Substitutions in a minibinder against a bacterial fatty acid kinase subunit A-like domain

The binder covered a β-sheet face of the target, a bacterial fatty acid kinase subunit A-like middle domain-containing protein. This face mixed aliphatic, polar and charged side chains, with an acidic turn at one end and a short helix at the other.

Target sequence: MIEFRYDTQLLIEGKHLSEEEINDYFVNNFKGDCLLAVGDDELIKIHFHTNEPWQVLEYCSTLGEIFDIVIEDMDRQARGLQG

Starting binder, a helical protein of 94 residues: MSRRERRRKRAMRRKIRYLDVLAEVARELRGEARRAGAAGDEDRQEEASEGYRTAKELVKWVSDQDDISAEAVLAEARRLNPRVAELFVRLLRQ

Computed backbone of the complex, before any changes:
């Protein structure tokens, strides 16, 4: 059973990015699992399993330029489908 | 920016690159598992699925390291799953 459907990954390029602030925001505002938010003040890599990847993209886009965005539907993949 | 800060940034950028490559390894293995499942090849499917799980565990492990080299990532990958290590080297070189 997949609780959080979308394997969501992206990079954020910006200025004055904070790993700690981003991690705290995810924990406090998004339901999900497998959170990874690592990087420096100019580049952060995000990995997160969530049912609402659009919320993640919207938030991250306020921090800087988002790119290398990959969202995979793990539920479809578990059913043998392309996701 | 100080020399120490520049060194930390370079280490972090290498780490991000290795995490990106490992994510691609995981995607390749997930695709292999899906194709093997469609073909009814249970042995190949399980092998690819195990590699996928190993790649995801390596992402967690690498993310926790402060200063990690490609050689260190490769050594750990090889210890856990030779196929993951093979894919890591191949995709890192791209």
């Amino acid at each position: 059973m997949i609780e959080f459907r979308y394997d969501t990954q992206l990079l954020i390029e910006g200025k004055h990015l904070s790993e700690e602030e981003i991690n705290d925001y995810f924990v406090n505002n998004f339901k999900g699992d497998c959170l990874l938010a690592v990087g420096d003040d100019e580049l952060i890599k995000i990995h997160f399993h969530t049912n609402e990847p659009w919320q993640v993209l919207e938030y991250c886009s306020t921090l800087g330029e988002i790119f290398d965005i990959v969202i995979e539907d793990m539920d479809r993949q578990a059913r043998g489908l392309q996701g | 920016m100080s020399r120490r800060e520049r060194r930390r940034k370079r280490a972090m950028r290498r780490k991000i690159r290795y995490l990106d490559v490992l994510a691609e390894v995981a995607r390749e293995l997930r695709g292999e598992a899906r194709r093997a499942g469609a073909a009814g090849d249970e042995d190949r499917q399980e092998e690819a699925s195990e590699g996928y799980r190993t790649a995801k565990e390596l992402v967690k492990w690498v993310s926790d390291q402060d200063d990690i080299s490609a050689e260190a990532v490769l050594a750990e990958a090889r210890r856990l799953n030779p196929r993951v290590a093979e894919l890591f080297v191949r995709l890192l070189r791209q």

All structures and outcomes here were predicted by a structural model and, though plausible, have not been verified by experiment. Each mutant was made from and compared with the template, meaning the best design so far. Substitutions were always in the binder.

Mutant 1. Lys9Glu and Ile16Phe changed the first helix. Lys9 had formed salt bridges with target Asp41 and Glu42, while Ile16 had rested against target Leu43 and Lys45. The pair was predicted to impair binding. In a shifted pose, Phe16 also reached target Leu11, Val38 and Gly39, but Glu9 held no lasting contact and binder Arg13 lost its salt bridges. Repulsion from the acidic turn or the bulk of the ring could have displaced the helix.

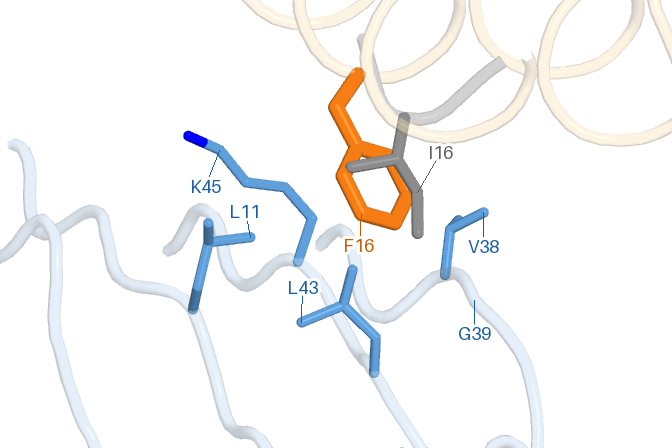
Ile16Phe beside target Leu11, Val38, Leu43 and Lys45, with the old side chain gray, the new one orange and target residues blue. These views use one predicted model apiece and draw its polar contacts as dashes; the text follows the consensus of the predictions, so the two can differ.

Mutant 2. Arg30Lys replaced a first-helix residue that lay against target Gln77. Computed binding went down sharply, and the binder could no longer be placed reliably. Lysine kept the positive charge, so charge alone did not explain the result.

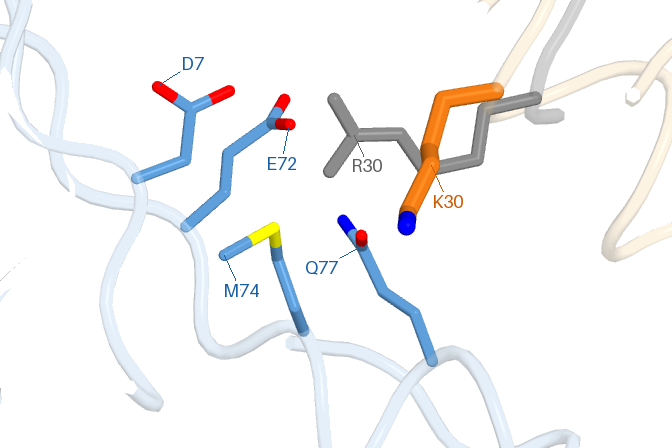
Arg30Lys with target Asp7, Glu72, Met74 and Gln77.

Mutant 3. Arg13His was paired with Ser63Leu in the second helix. Arg13 had bridged to target Asp40 and Glu42 and leaned on target Leu43, while Ser63 had grazed target Leu36. The combination was expected to hurt badly. No dependable pose emerged. Histidine, shorter and mostly neutral, probably could not sustain the salt bridges, although the larger leucine may also have interfered.

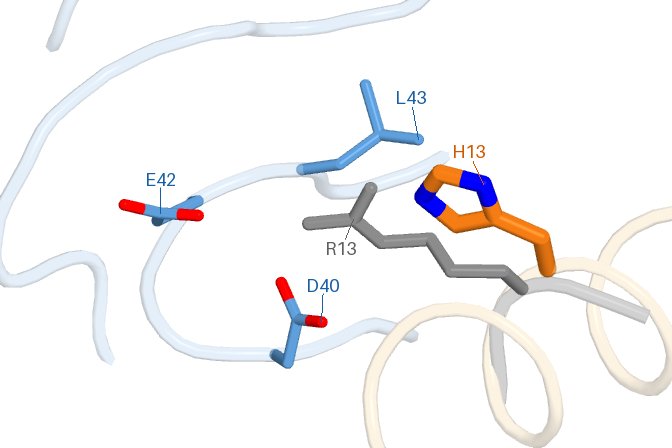
Arg13His with target Asp40, Glu42 and Leu43.

Mutant 4. Leu19Ile altered a first-helix residue touching target Leu36 and Lys45, and Lys60Gln a second-helix residue with no stable target contact. Computed binding went up, and this mutant became the template. Ile19 kept the contact with target Lys45, while Gln60 stayed unengaged. The β-branched side chain may have suited the sheet better, but the contacts did not single out either substitution.

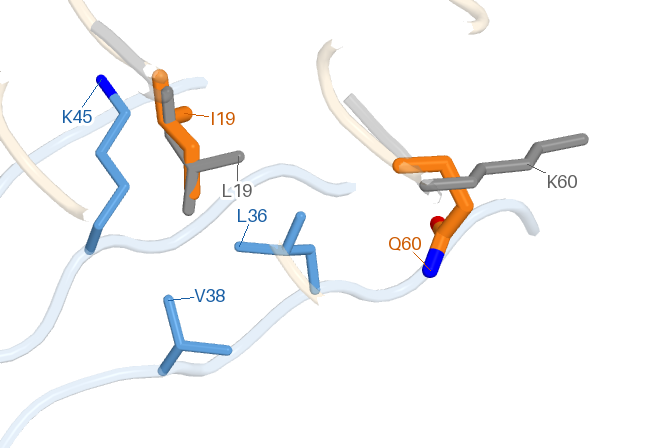
Leu19Ile and Lys60Gln with target Leu36, Val38 and Lys45.

Mutant 5. Ile19Thr changed the isoleucine now lying against target Lys45. It was predicted to impair binding severely, and the binder's placement became uncertain. Threonine is also β-branched but smaller and polar, which suggested that this position needed the hydrocarbon bulk shared by leucine and isoleucine.

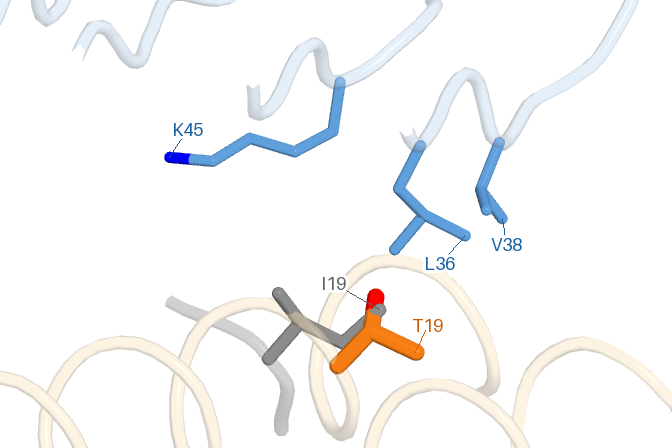
Ile19Thr near target Leu36, Val38 and Lys45.

Mutant 6. Asp20Pro and Ala23Glu fell in the middle of the first helix. Asp20 had formed a salt bridge with target Lys45, close to the like charge of target Asp68, and Ala23 had just reached target Gln9. Computed binding fell steeply, with no trustworthy pose. Proline removed the charge and probably distorted the helix, though a cost from Glu23 could not be excluded.

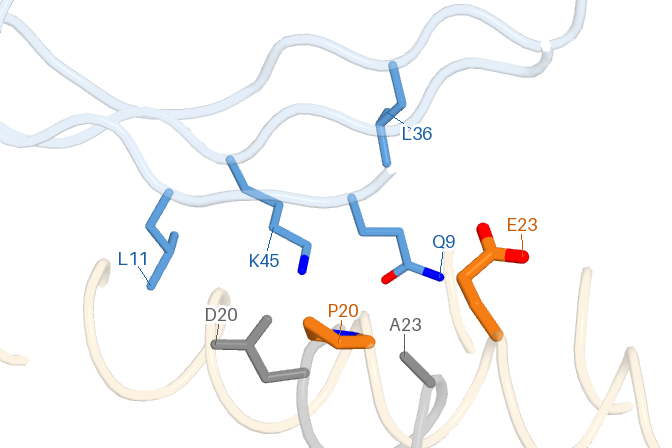
Asp20Pro and Ala23Glu with target Gln9, Leu11, Leu36 and Lys45.

Mutant 7. Lys9Ala was combined with Arg30Lys. Lys9 had paired with the target's acidic turn, and Arg30 had hydrogen-bonded to target Gln77. Together they were expected to hurt greatly. The model found no convincing arrangement. Arg30Lys had done similar damage alone, so the added cost of Ala9 was unclear.

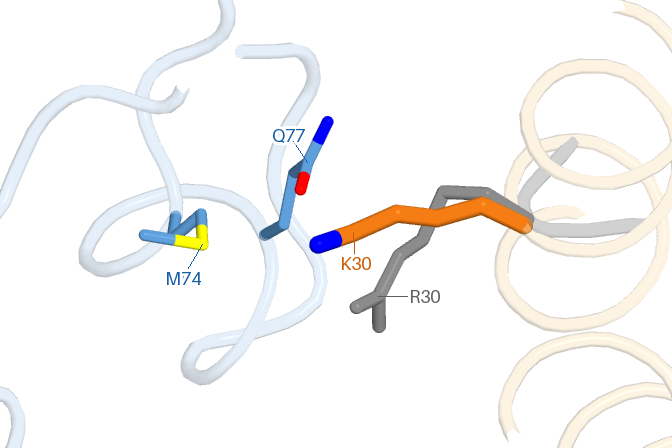
Arg30Lys with target Met74 and Gln77, the mutant laid onto the earlier design's pose.

Mutant 8. Met12Arg replaced a first-helix residue lying over target Val38 and Gly39, and Val59Leu a second-helix residue brushing target Leu36. Computed binding went down. Leu59 settled against target Leu36, but Arg12 retained only target Gly39. Losing methionine's nonpolar cover may have outweighed the gains, which included a hydrogen bond from binder Lys56 to target His47.

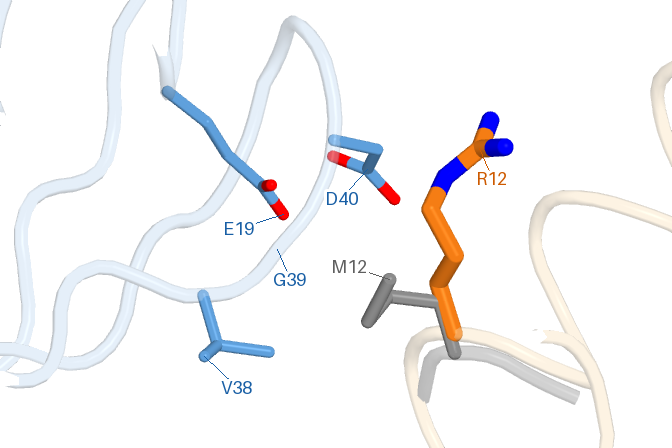
Met12Arg with target Glu19, Val38, Gly39 and Asp40.

Mutant 9. Arg30Trp exchanged the arginine hydrogen-bonded to target Gln77 for a large aromatic residue. This was predicted to impair binding. Trp30 preserved the hydrogen bond and also touched target Ala78, so the contacts gave no reason for the decline.

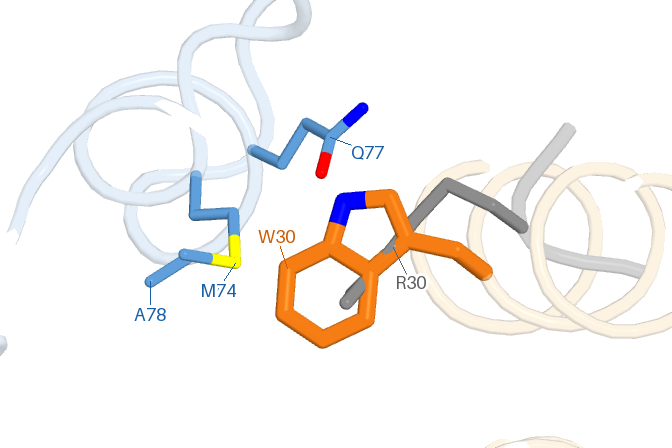
Arg30Trp with target Met74, Gln77 and Ala78.

Mutant 10. Arg30Asp reversed the charge of the same partner of target Gln77. The substitution was predicted to improve binding and entered the template. Asp30 still touched Gln77, without the hydrogen bond. Binder Arg27 gained a salt bridge to target Glu72, binder Ile19 moved from target Lys45 to His47, and binder Arg13 lost its bridge to target Glu42. An acid between the binder's Arg27 and Arg34 may have eased repulsion along the helix, as lysine or tryptophan would have done less well or not at all.

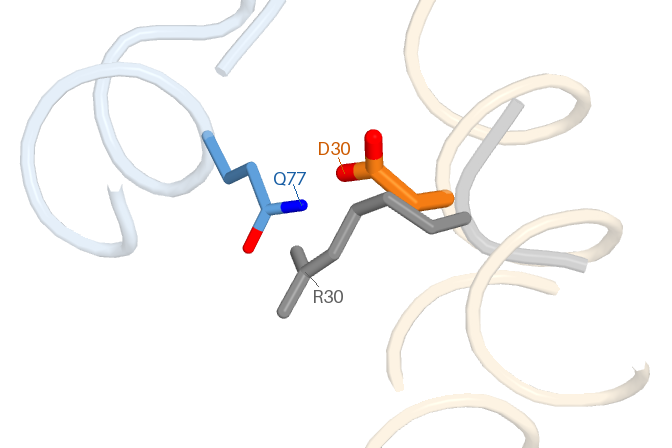
Arg30Asp beside target Gln77.

Mutant 11. Asp30Arg restored arginine at the contact with target Gln77, and Leu74Ala trimmed a third-helix residue that had no lasting target contact. The pair was expected to hurt. Arg30 still touched Gln77, but binder Arg27 and Tyr52 lost their hydrogen bonds to target Gln9 and Gln77, respectively. This agreed with a preference for aspartate, although Ala74 may also have loosened the binder's fold.

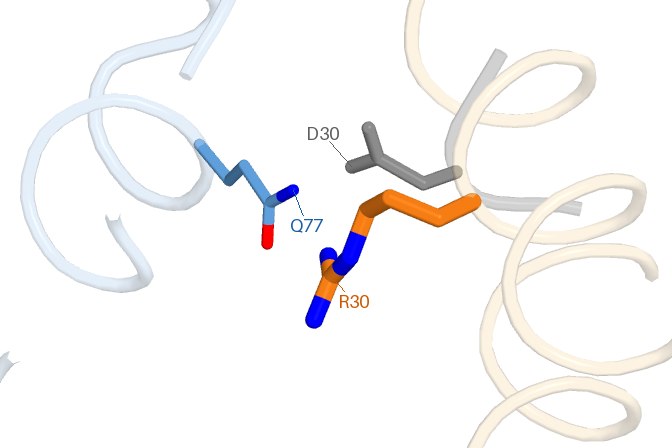
Asp30Arg beside target Gln77.

Mutant 12. Asp30Ser and Tyr52Ile both changed neighbours of target Gln77, which Asp30 had touched and second-helix Tyr52 had hydrogen-bonded. Computed binding dropped far below the template's. Ser30 made its own hydrogen bond to Gln77, but Ile52 was disengaged and binder Arg27 lost its bridge to target Glu72. Removal of the acid, the aromatic ring or both could have been responsible.

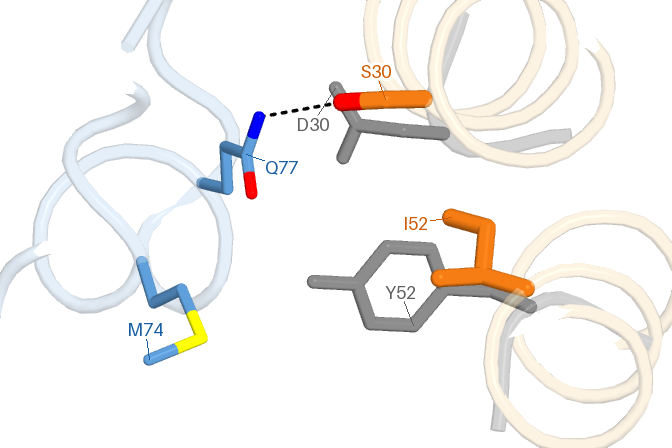
Asp30Ser and Tyr52Ile with target Met74 and Gln77.

Mutant 13. Ala23Leu enlarged a side chain that had only skimmed target Gln9 and His47. Computed binding was essentially unchanged, and the template was retained. Leu23 pressed against target Gln9 and binder Arg13 regained target Glu42, while binder Arg27 lost its salt bridge and binder Tyr52 its hydrogen bond. Gains and losses apparently cancelled.

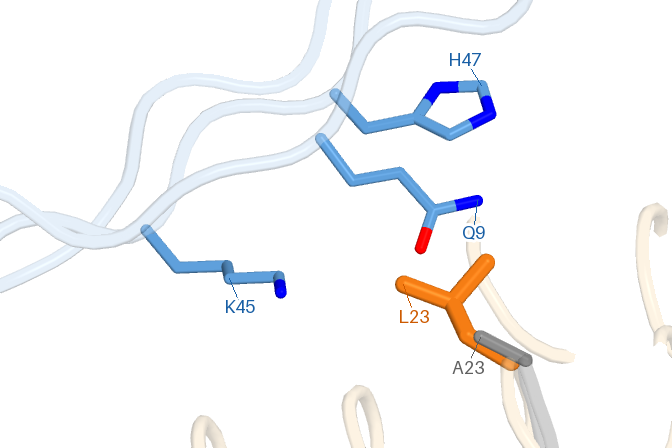
Ala23Leu with target Gln9, Lys45 and His47.

Mutant 14. Arg13Ser came with Ser63Val. Arg13 had bridged to target Asp40 and touched target Leu43, and Ser63 had sat against target Leu36. The mutant was predicted to impair binding heavily and had no well-defined pose. As in mutant 3, loss of the long cation was a plausible cause, but position 63 had again changed with it.

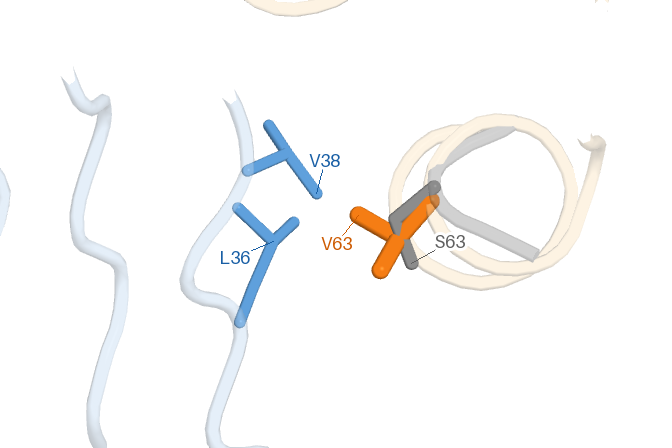
Ser63Val with target Leu36 and Val38, the mutant laid onto the earlier design's pose.

Mutant 15. Arg13Ile and Tyr52Thr replaced the arginine contacting target Asp40 and Leu43 and the tyrosine bonded to target Gln77. They were expected to hurt severely. Neither new residue held the target, the pose moved, and binder Lys9 lost its bridge to target Asp41. With Ser63 intact this time, the case for Arg13 as an anchor grew, though Thr52 may have shared the blame.

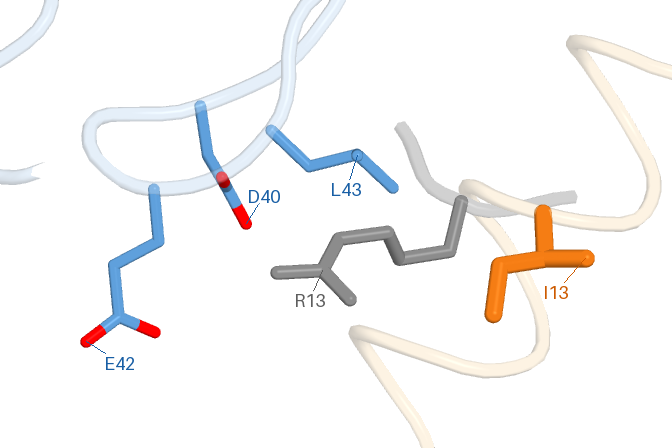
Arg13Ile with target Asp40, Glu42 and Leu43.

Mutant 16. Lys9Asn and Arg34Lys lay at opposite ends of the first helix's contact surface. Lys9 had bridged to target Asp41 and Glu42, and Arg34 had lain along target Gly80, Leu81 and Gln82. Computed binding went down markedly. The binder shifted, neither replacement kept a steady contact, and binder Arg13 left target Asp40 and Leu43. Neutral asparagine probably loosened the hold on the acidic turn, but its effect was not isolated.

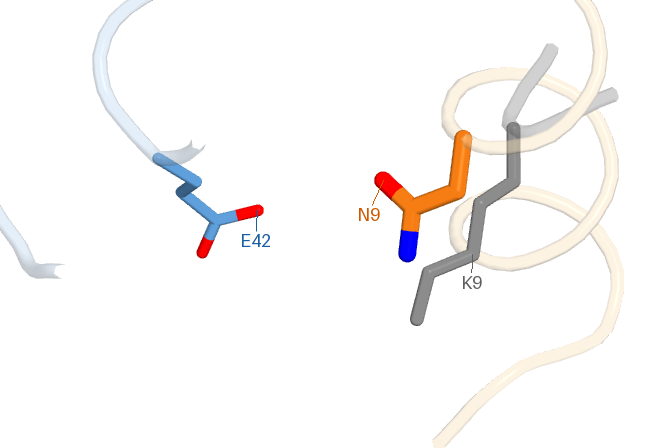
Lys9Asn with target Glu42, the old binder laid onto the new pose.

Mutant 17. Ala23Leu was joined by Arg34Gly. Ala23 had lightly touched target Gln9 and His47, while Arg34 had rested on the target's tail from Gly80 to Gln82. The pair was expected to help, and both were carried into the template. Leu23 lay against target Gln9 and His47, Gly34 only grazed target Gln77 through Gly80, and binder Arg13 and Lys56 gained bonds to target Glu42 and His49, respectively. Since Leu23 alone had made no difference, the gain probably depended on Gly34, which may have given the helix room to settle with the leucine in place.

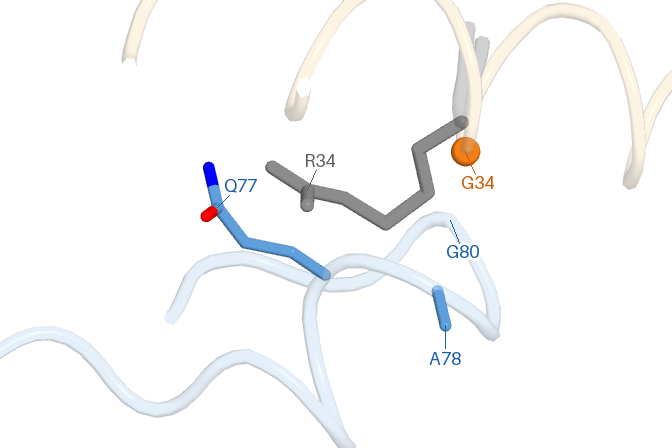
Arg34Gly with target Gln77, Ala78 and Gly80, the old binder laid onto the new pose.

Mutant 18. Lys15Phe changed a first-helix residue in marginal contact with target Val38. It was predicted to impair binding greatly. Phe15 engaged Val38 no more closely, and in a shifted pose binder Lys9 and Arg13 lost salt bridges to the acidic turn. Lys15 may have supported that region through longer-range attraction, since its direct contacts did not explain so large a loss.

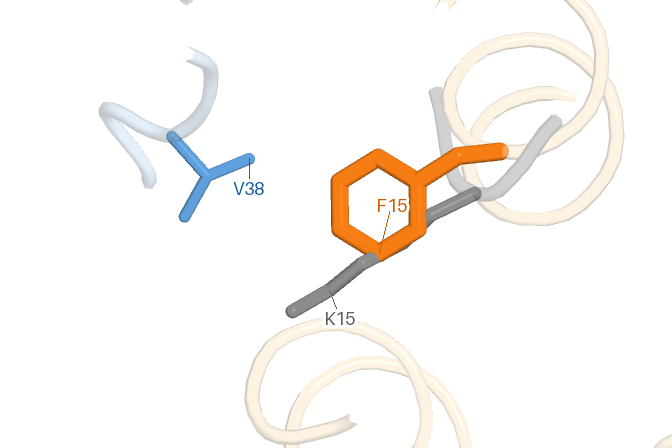
Lys15Phe beside target Val38.

The best design overall was mutant 17, which carried Leu19Ile, Ala23Leu, Arg30Asp, Arg34Gly and Lys60Gln. Its computed binding was far above that of the start, and its interface was predicted with confidence.

Final sequence: MSRRERRRKRAMRRKIRYIDVLLEVARELDGEAGRAGAAGDEDRQEEASEGYRTAKELVQWVSDQDDISAEAVLAEARRLNPRVAELFVRLLRQ

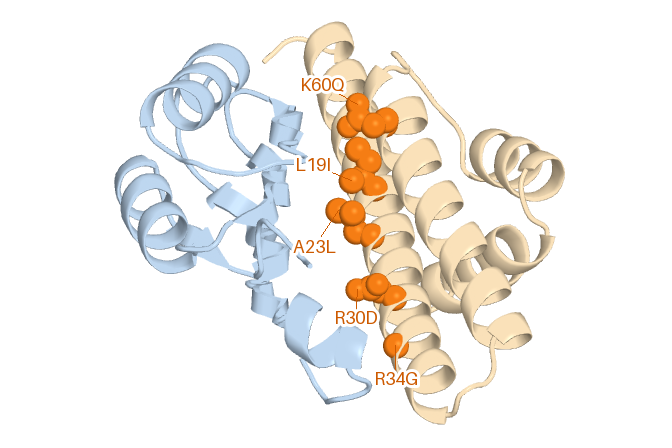
The whole final complex, with the target pale blue, the binder pale orange and side chains that differ from the start as orange spheres.

The predictions favored a helix laid across the target's sheet, with long positive side chains, Lys9 and Arg13, facing target Asp40, Asp41 and Glu42. Nonpolar Met12, Ile16 and Ile19 covered target Gly39, Leu43 and Leu36, and Leu23 fitted against target Gln9 and His47. Polar partners completed the interface: Asp20 for target Lys45, Arg27 for target Gln9 and, from the second helix, Lys56 for target His49. Near the target's short helix, the model preferred aspartate at binder position 30 and, alongside Leu23, glycine at 34, so more contact was not always better. The single substitutions it disfavored were threonine at 19, phenylalanine at 15, and lysine or tryptophan at 30. On the less certain evidence of paired substitutions, it also argued against removing the positive charge at 9 or 13, charging position 12, placing proline at 20 and replacing Tyr52.